Researcher: The target is NirD, the small subunit of a bacterial nitrite reductase, and the site is mostly loops, with a few strand residues. The binder is a nanobody.

Target sequence: MADFMKVARTSDIPPGSGKTFEVGDKPIAVFNCDGTFYAIDDTCPHQGGPLGEGEVVGTVVTCPWHEWSYDVRSGVNTDDPTCKVSAYPVKVEGGDVLVAV

Starting nanobody: QLQLQESGPGLVKPSETLSLTCTVSGGSVSTWKYNWGWIRQPPGKGLEWIGHILHLEFTAYNPSLENRVTISVDTSKNQFSLKLSSVTAADTAVYYCARAPYSKRPRNLDNFDYRGQGTLVTVSS

Predicted complex (target, then binder):
């Protein structure tokens, strides 16, 4: 577990949305679900689509390429529990969103 | 300066495996920032997307070529490769290796920002 790194301000990620950030040497998707922030690997394991650009409904993101959906809290595909991406710890300090990858 | 160069046999017999390698210079195949892909142009036809690889592991292939295609990476040589099995005369084409930015769909051929010079592969007895 690496140290927490600031990736954004809370205002950079509107409620009900996600955004892709470079954290270390990889793309991480960070989501704002009603003021609670979650982070998962950005790359959809299906064909590499960017999950941070996907549509968010509640705590579920749908990949924009082929509409595979993931619970952003756990990284688990909503239709196939053997399909998942890694989820990462997130904390908010003074309006800063921090992720540990 | 980024450069992509295809290499491999120009003649392949029917039912055998077409095998090409793309050598990348001026950049790294290991970066998450780019997809590395293969496209081809059969004689008298348009460009056709074959497939791509991202993060050394996430592959996607054209459904029309489905189980015949493998794309892989050799990080020690900074290369990525195409294998197309069970070839027929329909697989005769100019083959190009290419790069697309992360998050751009490589199936949309306009998203490739660099490609190689191309190499003709003829499938013939």
């Amino acid at each position: 577990m690496a140290d927490f790194m600031k990736v954004a301000r809370t205002s950079d990620i509107p409620p009900g949305s996600g955004k892709t950030f470079e954290v270390g040497d990889k793309p991480i998707a960070v989501f704002n679900c009603d003021g609670t922030f979650y982070a998962i690997d950005d790359t959809c394991p299906h064909q590499g689509g960017p999950l941070g650009e996907g549509e968010v409904v509640g705590t579920v993101v749908t990949c924009p390429w082929h509409e595979w959906s993931y619970d952003v809290r756990s990284g688990v595909n909503t239709d196939d529990p053997t399909c998942k991406v890694s989820a990462y710890p997130v904390k908010v300090e003074g309006g800063d969103v921090l992720v540990a990858v | 300066q980024l450069q992509l160069q295809e290499s491999g046999p120009g003649l392949v017999k029917p039912s055998e495996t077409l095998s090409l390698t793309c050598t990348v210079s001026g950049g790294s195949v290991s970066t998450w920032k780019y997809n590395w892909g293969w496209i081809r142009q059969p004689p008298g036809k348009g460009l056709e997307w074959i497939g791509h690889i991202l993060h050394l592991e996430f592959t996607a292939y054209n459904p029309s070529l489905e189980n015949r295609v493998t794309i892989s990476v050799d990080t020690s040589k900074n290369q990525f490769s195409l294998k197309l099995s069970s070839v027929t005369a329909a697989d005769t084409a100019v083959y190009y290796c290419a790069r697309a930015p992360y998050s751009k769909r490589p199936r949309n051929l306009d998203n490739f920002d660099y490609r190689g010079q191309g190499t003709l592969v003829t499938v013939s007895s």

Modeller: All structures and binding effects here are computed predictions, not measurements. Mutations are always in the nanobody, and numbering runs sequentially along each chain, following no antibody scheme.

Researcher: In CDR3, Arg105 and Pro106 rest against target Trp65, and Arg105 hydrogen-bonds to its backbone and to His66. Is arginine 105 to leucine with proline 106 to tryptophan bad news?

Modeller: Yes, predicted binding suffers, and the mutant has no reliable placement. Lost hydrogen bonds or a reshaped loop could be responsible. The start remains the current lead.

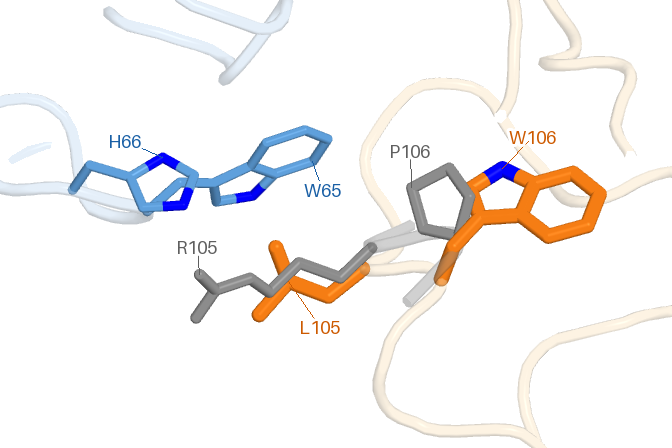
Arginine 105 to leucine and proline 106 to tryptophan, with old side chains gray, new ones orange, and target Trp65 and His66 blue. The close-ups each come from a single predicted structure, whose polar contacts are dashed; the text counts only contacts that most of the models share.

Researcher: Leu54 in CDR2 lies against target Gly48. What is your estimate for leucine 54 to tyrosine, paired with arginine 105 to leucine?

Modeller: Binding weakens, by this estimate, so neither is kept. The binding geometry is uncertain. Both mutants so far lose Arg105, which makes that loss a suspect, but neither isolates it.

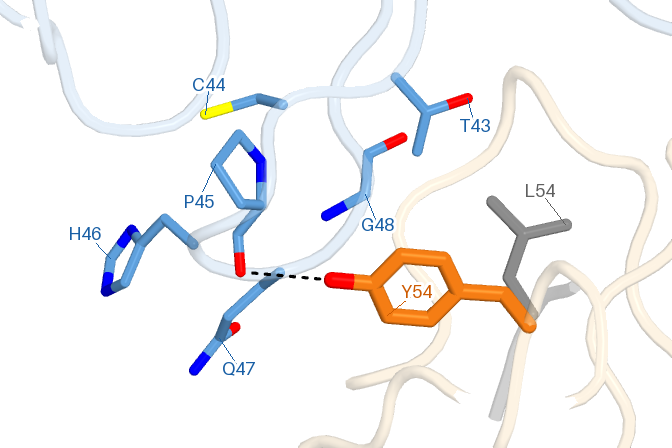
Leucine 54 to tyrosine beside the target loop from Thr43 to Gly48.

Researcher: Tyr102 in CDR3 contacts target Pro27 and Pro50 and hydrogen-bonds to Asp42 and Thr43. Does tyrosine 102 to methionine compromise binding?

Modeller: Yes, in the prediction it does, and tyrosine stays. No dependable pose emerges, but methionine probably misses both the ring, which suits proline surfaces, and the hydrogen-bonding hydroxyl.

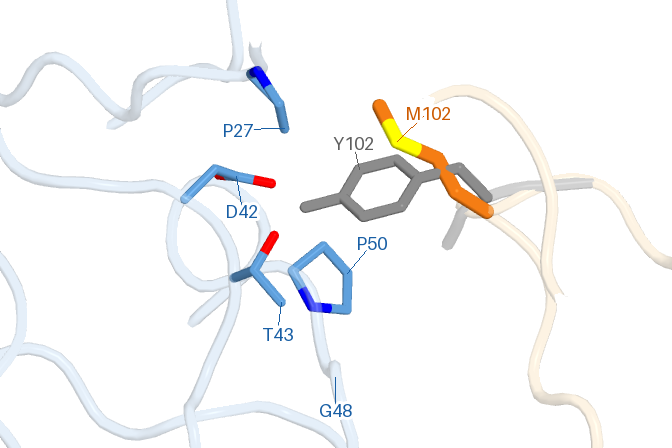
Tyrosine 102 to methionine, overlaid on the earlier pose near target Pro27, Asp42, Thr43 and Pro50.

Researcher: His55 in CDR2 touches target Pro27 and Thr43, hydrogen-bonding to the latter. Give me a call on histidine 55 to arginine: keep, cut or indifferent?

Modeller: Keep; predicted binding improves, making this the current lead. Arginine retains those contacts and adds a salt bridge to target Asp41. Its length and positive charge likely suit this acidic spot.

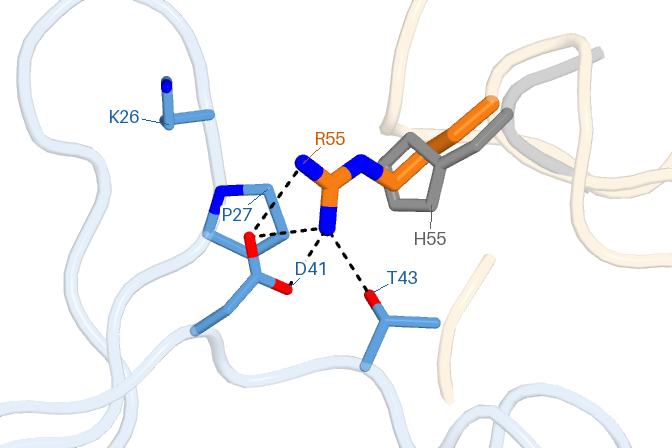
Histidine 55 to arginine near target Pro27, Asp41 and Thr43.

Researcher: Lys104 in CDR3 only grazes target Trp65. Is lysine 104 to methionine likely to be harmful?

Modeller: No, it is predicted to be neutral. Methionine grazes Trp65 too, so the charge seems to matter little here. The current lead is unchanged.

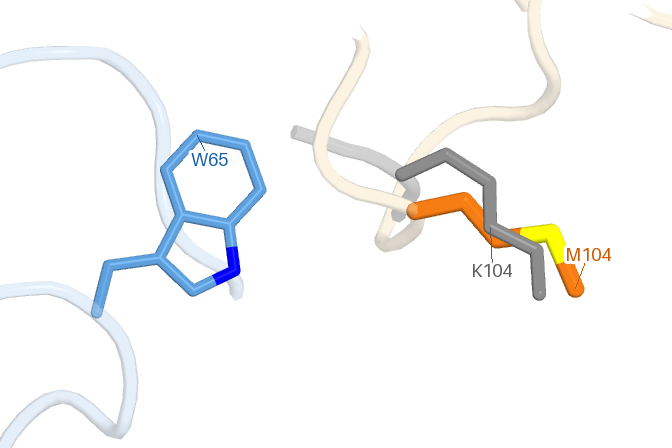
Lysine 104 to methionine beside target Trp65.

Researcher: Phe58 in CDR2 sits against target Thr43 and Pro45. Does phenylalanine 58 to isoleucine tend to improve or spoil binding?

Modeller: It improves modelled binding and joins the current lead. Isoleucine contacts target Thr43 and Gln47, so a compact, branched side chain may fit this loop better than a flat ring.

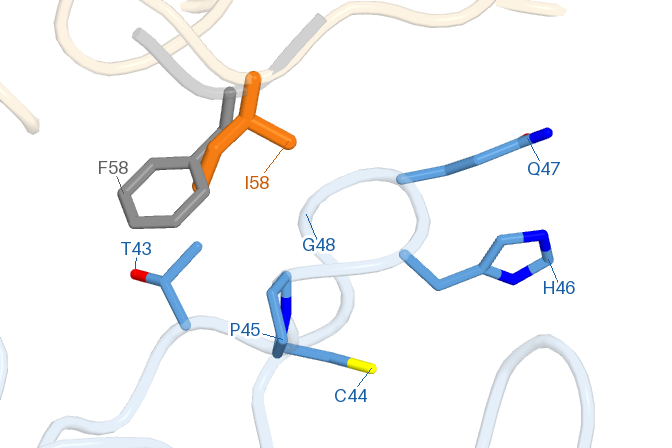
Phenylalanine 58 to isoleucine near target Thr43, Pro45 and Gln47.

Researcher: Lys104 skims target Trp65, while Arg107 in CDR3 has no consistent partner. Is lysine 104 to asparagine with arginine 107 to histidine bad news?

Modeller: No, the prediction is neutral news, and the current lead stands. Asn104 skims Trp65 and His107 finds no lasting contact, suggesting that both positions are peripheral.

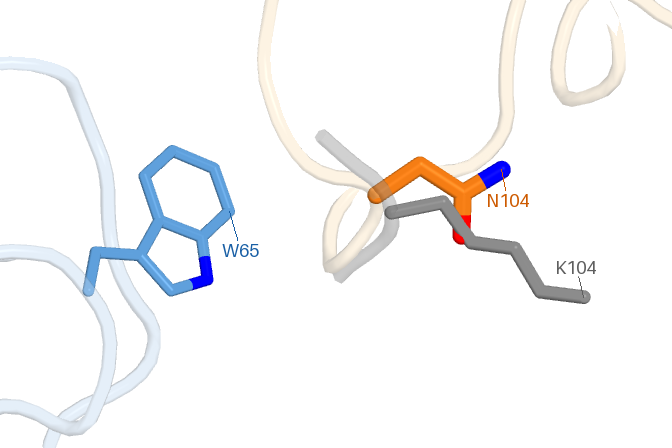
Lysine 104 to asparagine beside target Trp65.

Researcher: With Arg55 and Ile58 in place, Tyr102 keeps its proline contacts and hydrogen bonds. Does tyrosine 102 to methionine now strengthen, weaken or preserve binding?

Modeller: It weakens it sharply, by this prediction, and is dropped. Again the nanobody cannot be placed reliably. The CDR2 gains apparently cannot make up for the tyrosine.

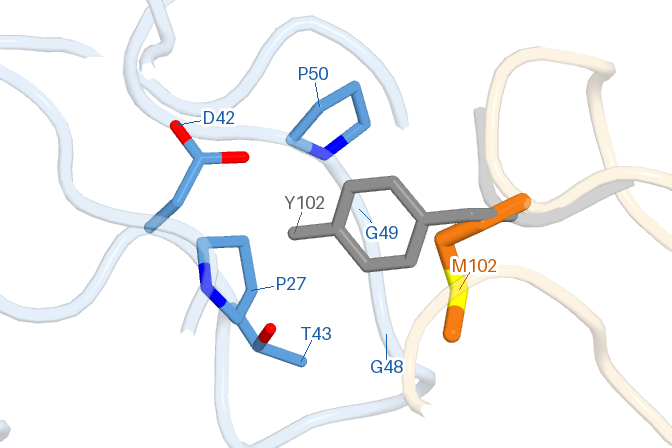
Tyrosine 102 to methionine, superimposed on the earlier pose among target Pro27, Asp42, Thr43 and Pro50.

Researcher: Ser103 in CDR3 nestles against target Pro50. Does serine 103 to tyrosine compromise binding relative to the current lead?

Modeller: Yes, computed binding falls a long way, so serine stays. There is no trustworthy pose to inspect, but a large ring may not fit so close to Pro50.

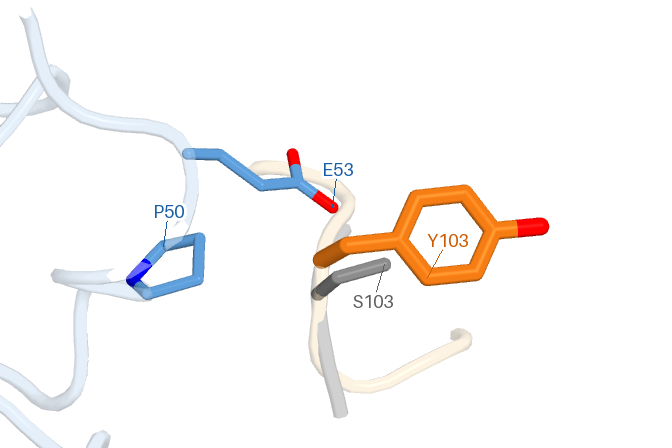
Serine 103 to tyrosine near target Pro50 and Glu53.

Researcher: Arg107 still has no regular contact with the target. What is your call on arginine 107 to serine?

Modeller: Indifferent; predicted binding is flat, and the mutation is not carried forward. Serine finds no steady partner either, which fits a position outside the interface.

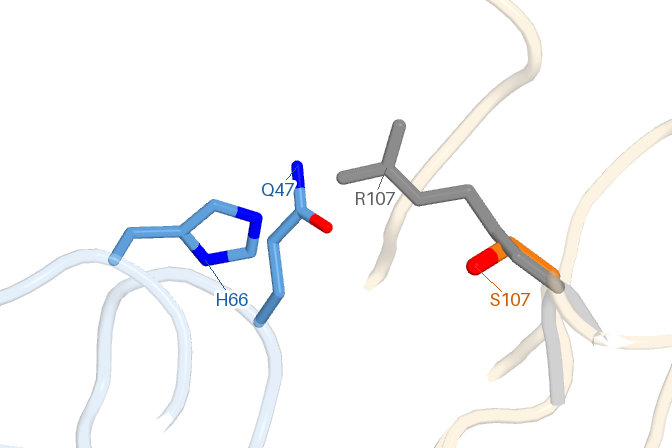
Arginine 107 to serine, shown with target Gln47 and His66.

Researcher: Arg55 contacts target Pro27, hydrogen-bonds to Thr43 and pairs with Asp41. Is the reversal, arginine 55 to histidine, likely to be harmful?

Modeller: Yes, it is expected to harm binding, so arginine stays. Histidine keeps the Pro27 and Thr43 contacts but loses the Asp41 salt bridge, and another between binder Lys33 and target Glu22 also disappears. That supports charge pairing as arginine's advantage.

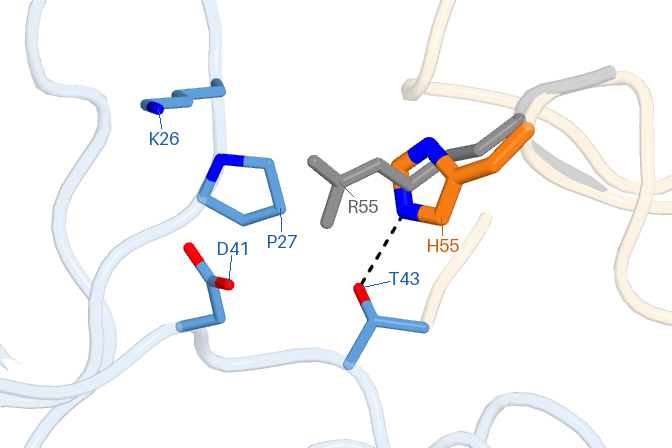
Arginine 55 to histidine near target Pro27, Asp41 and Thr43.

Researcher: Back to Tyr102, with its target prolines and its bonds to Asp42 and Thr43. Does tyrosine 102 to histidine improve or spoil binding?

Modeller: It spoils predicted binding badly, leaves the pose unresolved and is discarded. A polar ring seems insufficient, perhaps because histidine lacks tyrosine's reach.

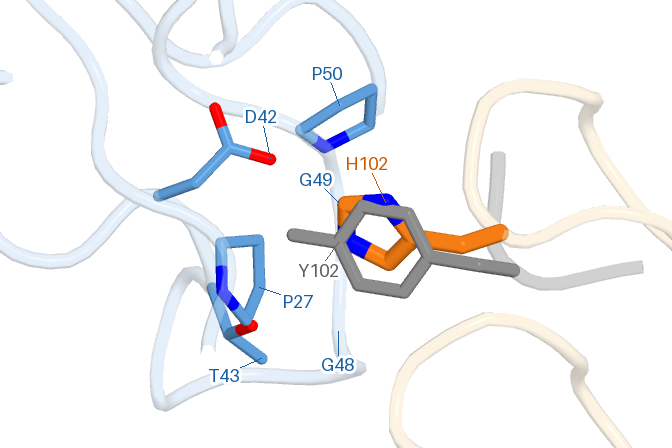
Tyrosine 102 to histidine near target Pro27, Asp42, Thr43 and Pro50.

Researcher: Tyr102 has those same partners, while Arg105 now leans on target Trp65 and hydrogen-bonds to the backbone of Pro64 and Trp65. Is tyrosine 102 to isoleucine with arginine 105 to methionine bad news?

Modeller: Yes, modelled binding suffers greatly, with no convincing pose, and neither is kept. Both side chains lose their polar ends, though the other Tyr102 mutants suggest that losing tyrosine alone could explain it.

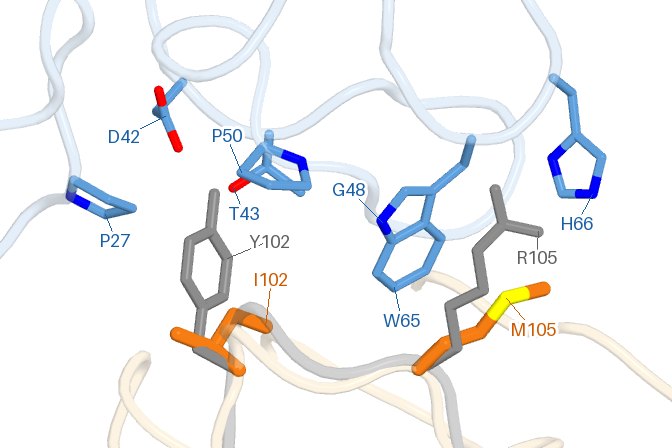
Tyrosine 102 to isoleucine and arginine 105 to methionine, overlaid on the earlier pose near target Asp42, Thr43, Pro50 and Trp65.

Researcher: Leu54 still rests on target Gly48. What is your best estimate for leucine 54 to histidine?

Modeller: Predicted binding weakens greatly, so leucine stays. Histidine contacts target Thr43 instead, and binder Arg55 loses its Asp41 salt bridge and Thr43 hydrogen bond. The new ring may be displacing its neighbour.

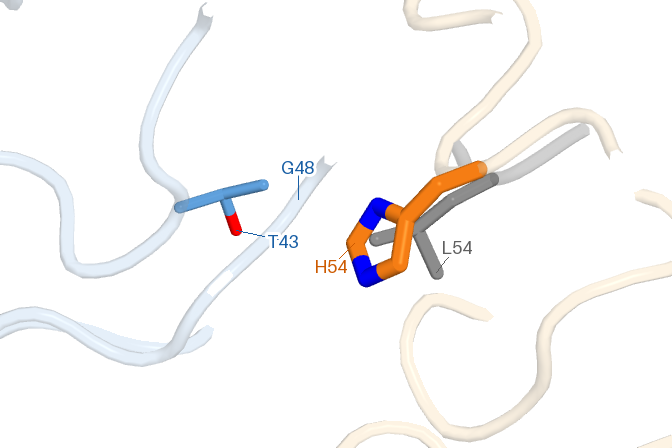
Leucine 54 to histidine near target Thr43 and Gly48.

Researcher: Ala60 in CDR2 sits against target Gln47. Does alanine 60 to glycine compromise binding?

Modeller: No, it is a predicted improvement and enters the current lead. Glycine hardly reaches Gln47, so the contacts don't explain the gain. Extra room or backbone freedom might help.

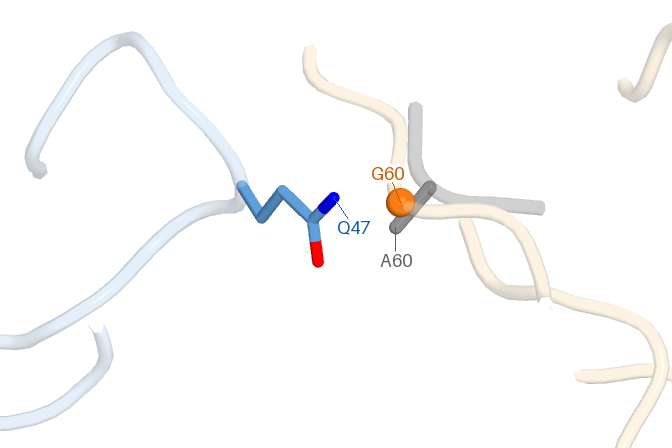
Alanine 60 to glycine beside target Gln47.

Researcher: Ser103 contacts target Pro50, and Lys104 brushes Trp65. Serine 103 to glycine with lysine 104 to tyrosine: keep, cut or indifferent?

Modeller: Keep both; computed binding improves. Gly103 only brushes target Pro50 and Trp65, and Tyr104 only brushes Trp65, so the contacts offer no clear reason. The loop may settle more easily, but neither mutation can be credited alone.

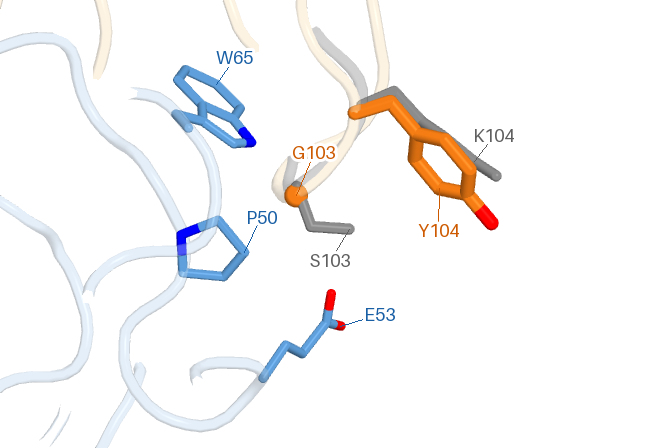
Serine 103 to glycine and lysine 104 to tyrosine near target Pro50, Glu53 and Trp65.

Researcher: Which design comes out best overall?

Modeller: That last mutant, which carries histidine 55 to arginine, phenylalanine 58 to isoleucine, alanine 60 to glycine, serine 103 to glycine and lysine 104 to tyrosine. It is predicted to bind far better than the start, with a confidently modelled interface.

Final nanobody: QLQLQESGPGLVKPSETLSLTCTVSGGSVSTWKYNWGWIRQPPGKGLEWIGHILRLEITGYNPSLENRVTISVDTSKNQFSLKLSSVTAADTAVYYCARAPYGYRPRNLDNFDYRGQGTLVTVSS

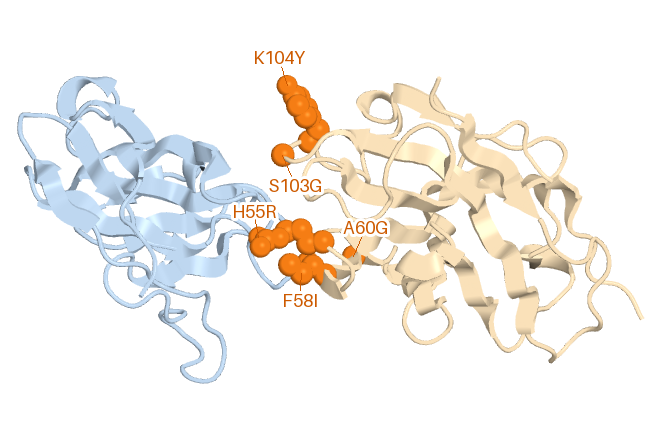
The final complex, with the target pale blue, the binder pale orange, and side chains that differ from the start as orange spheres.

Researcher: So what does this target want from a binder?

Modeller: The predictions favor tyrosine at binder position 102, lying against target Pro27 and Pro50 and hydrogen-bonding to Asp42 and Thr43. In CDR2, they favor a long, positive arginine at 55 to reach target Asp41, leucine at 54 against Gly48, and branched, hydrophobic isoleucine at 58 against Thr43, Pro45 and Gln47. Glycine is preferred at 60, as is Gly103 paired with Tyr104, while 104 and 107 tolerate varied side chains.

Around that core, binder Trp32 and Lys33 engage target Glu22, binder His52 bonds to the backbone of target Gln47, and binder Arg105 and Pro106 cover target Trp65, though no mutant isolates their contributions. The predictions argue against replacing Tyr102, putting histidine at 54 or 55, or placing a bulky ring at 103. Removing Arg105 also looks risky, but that evidence comes only from paired mutations.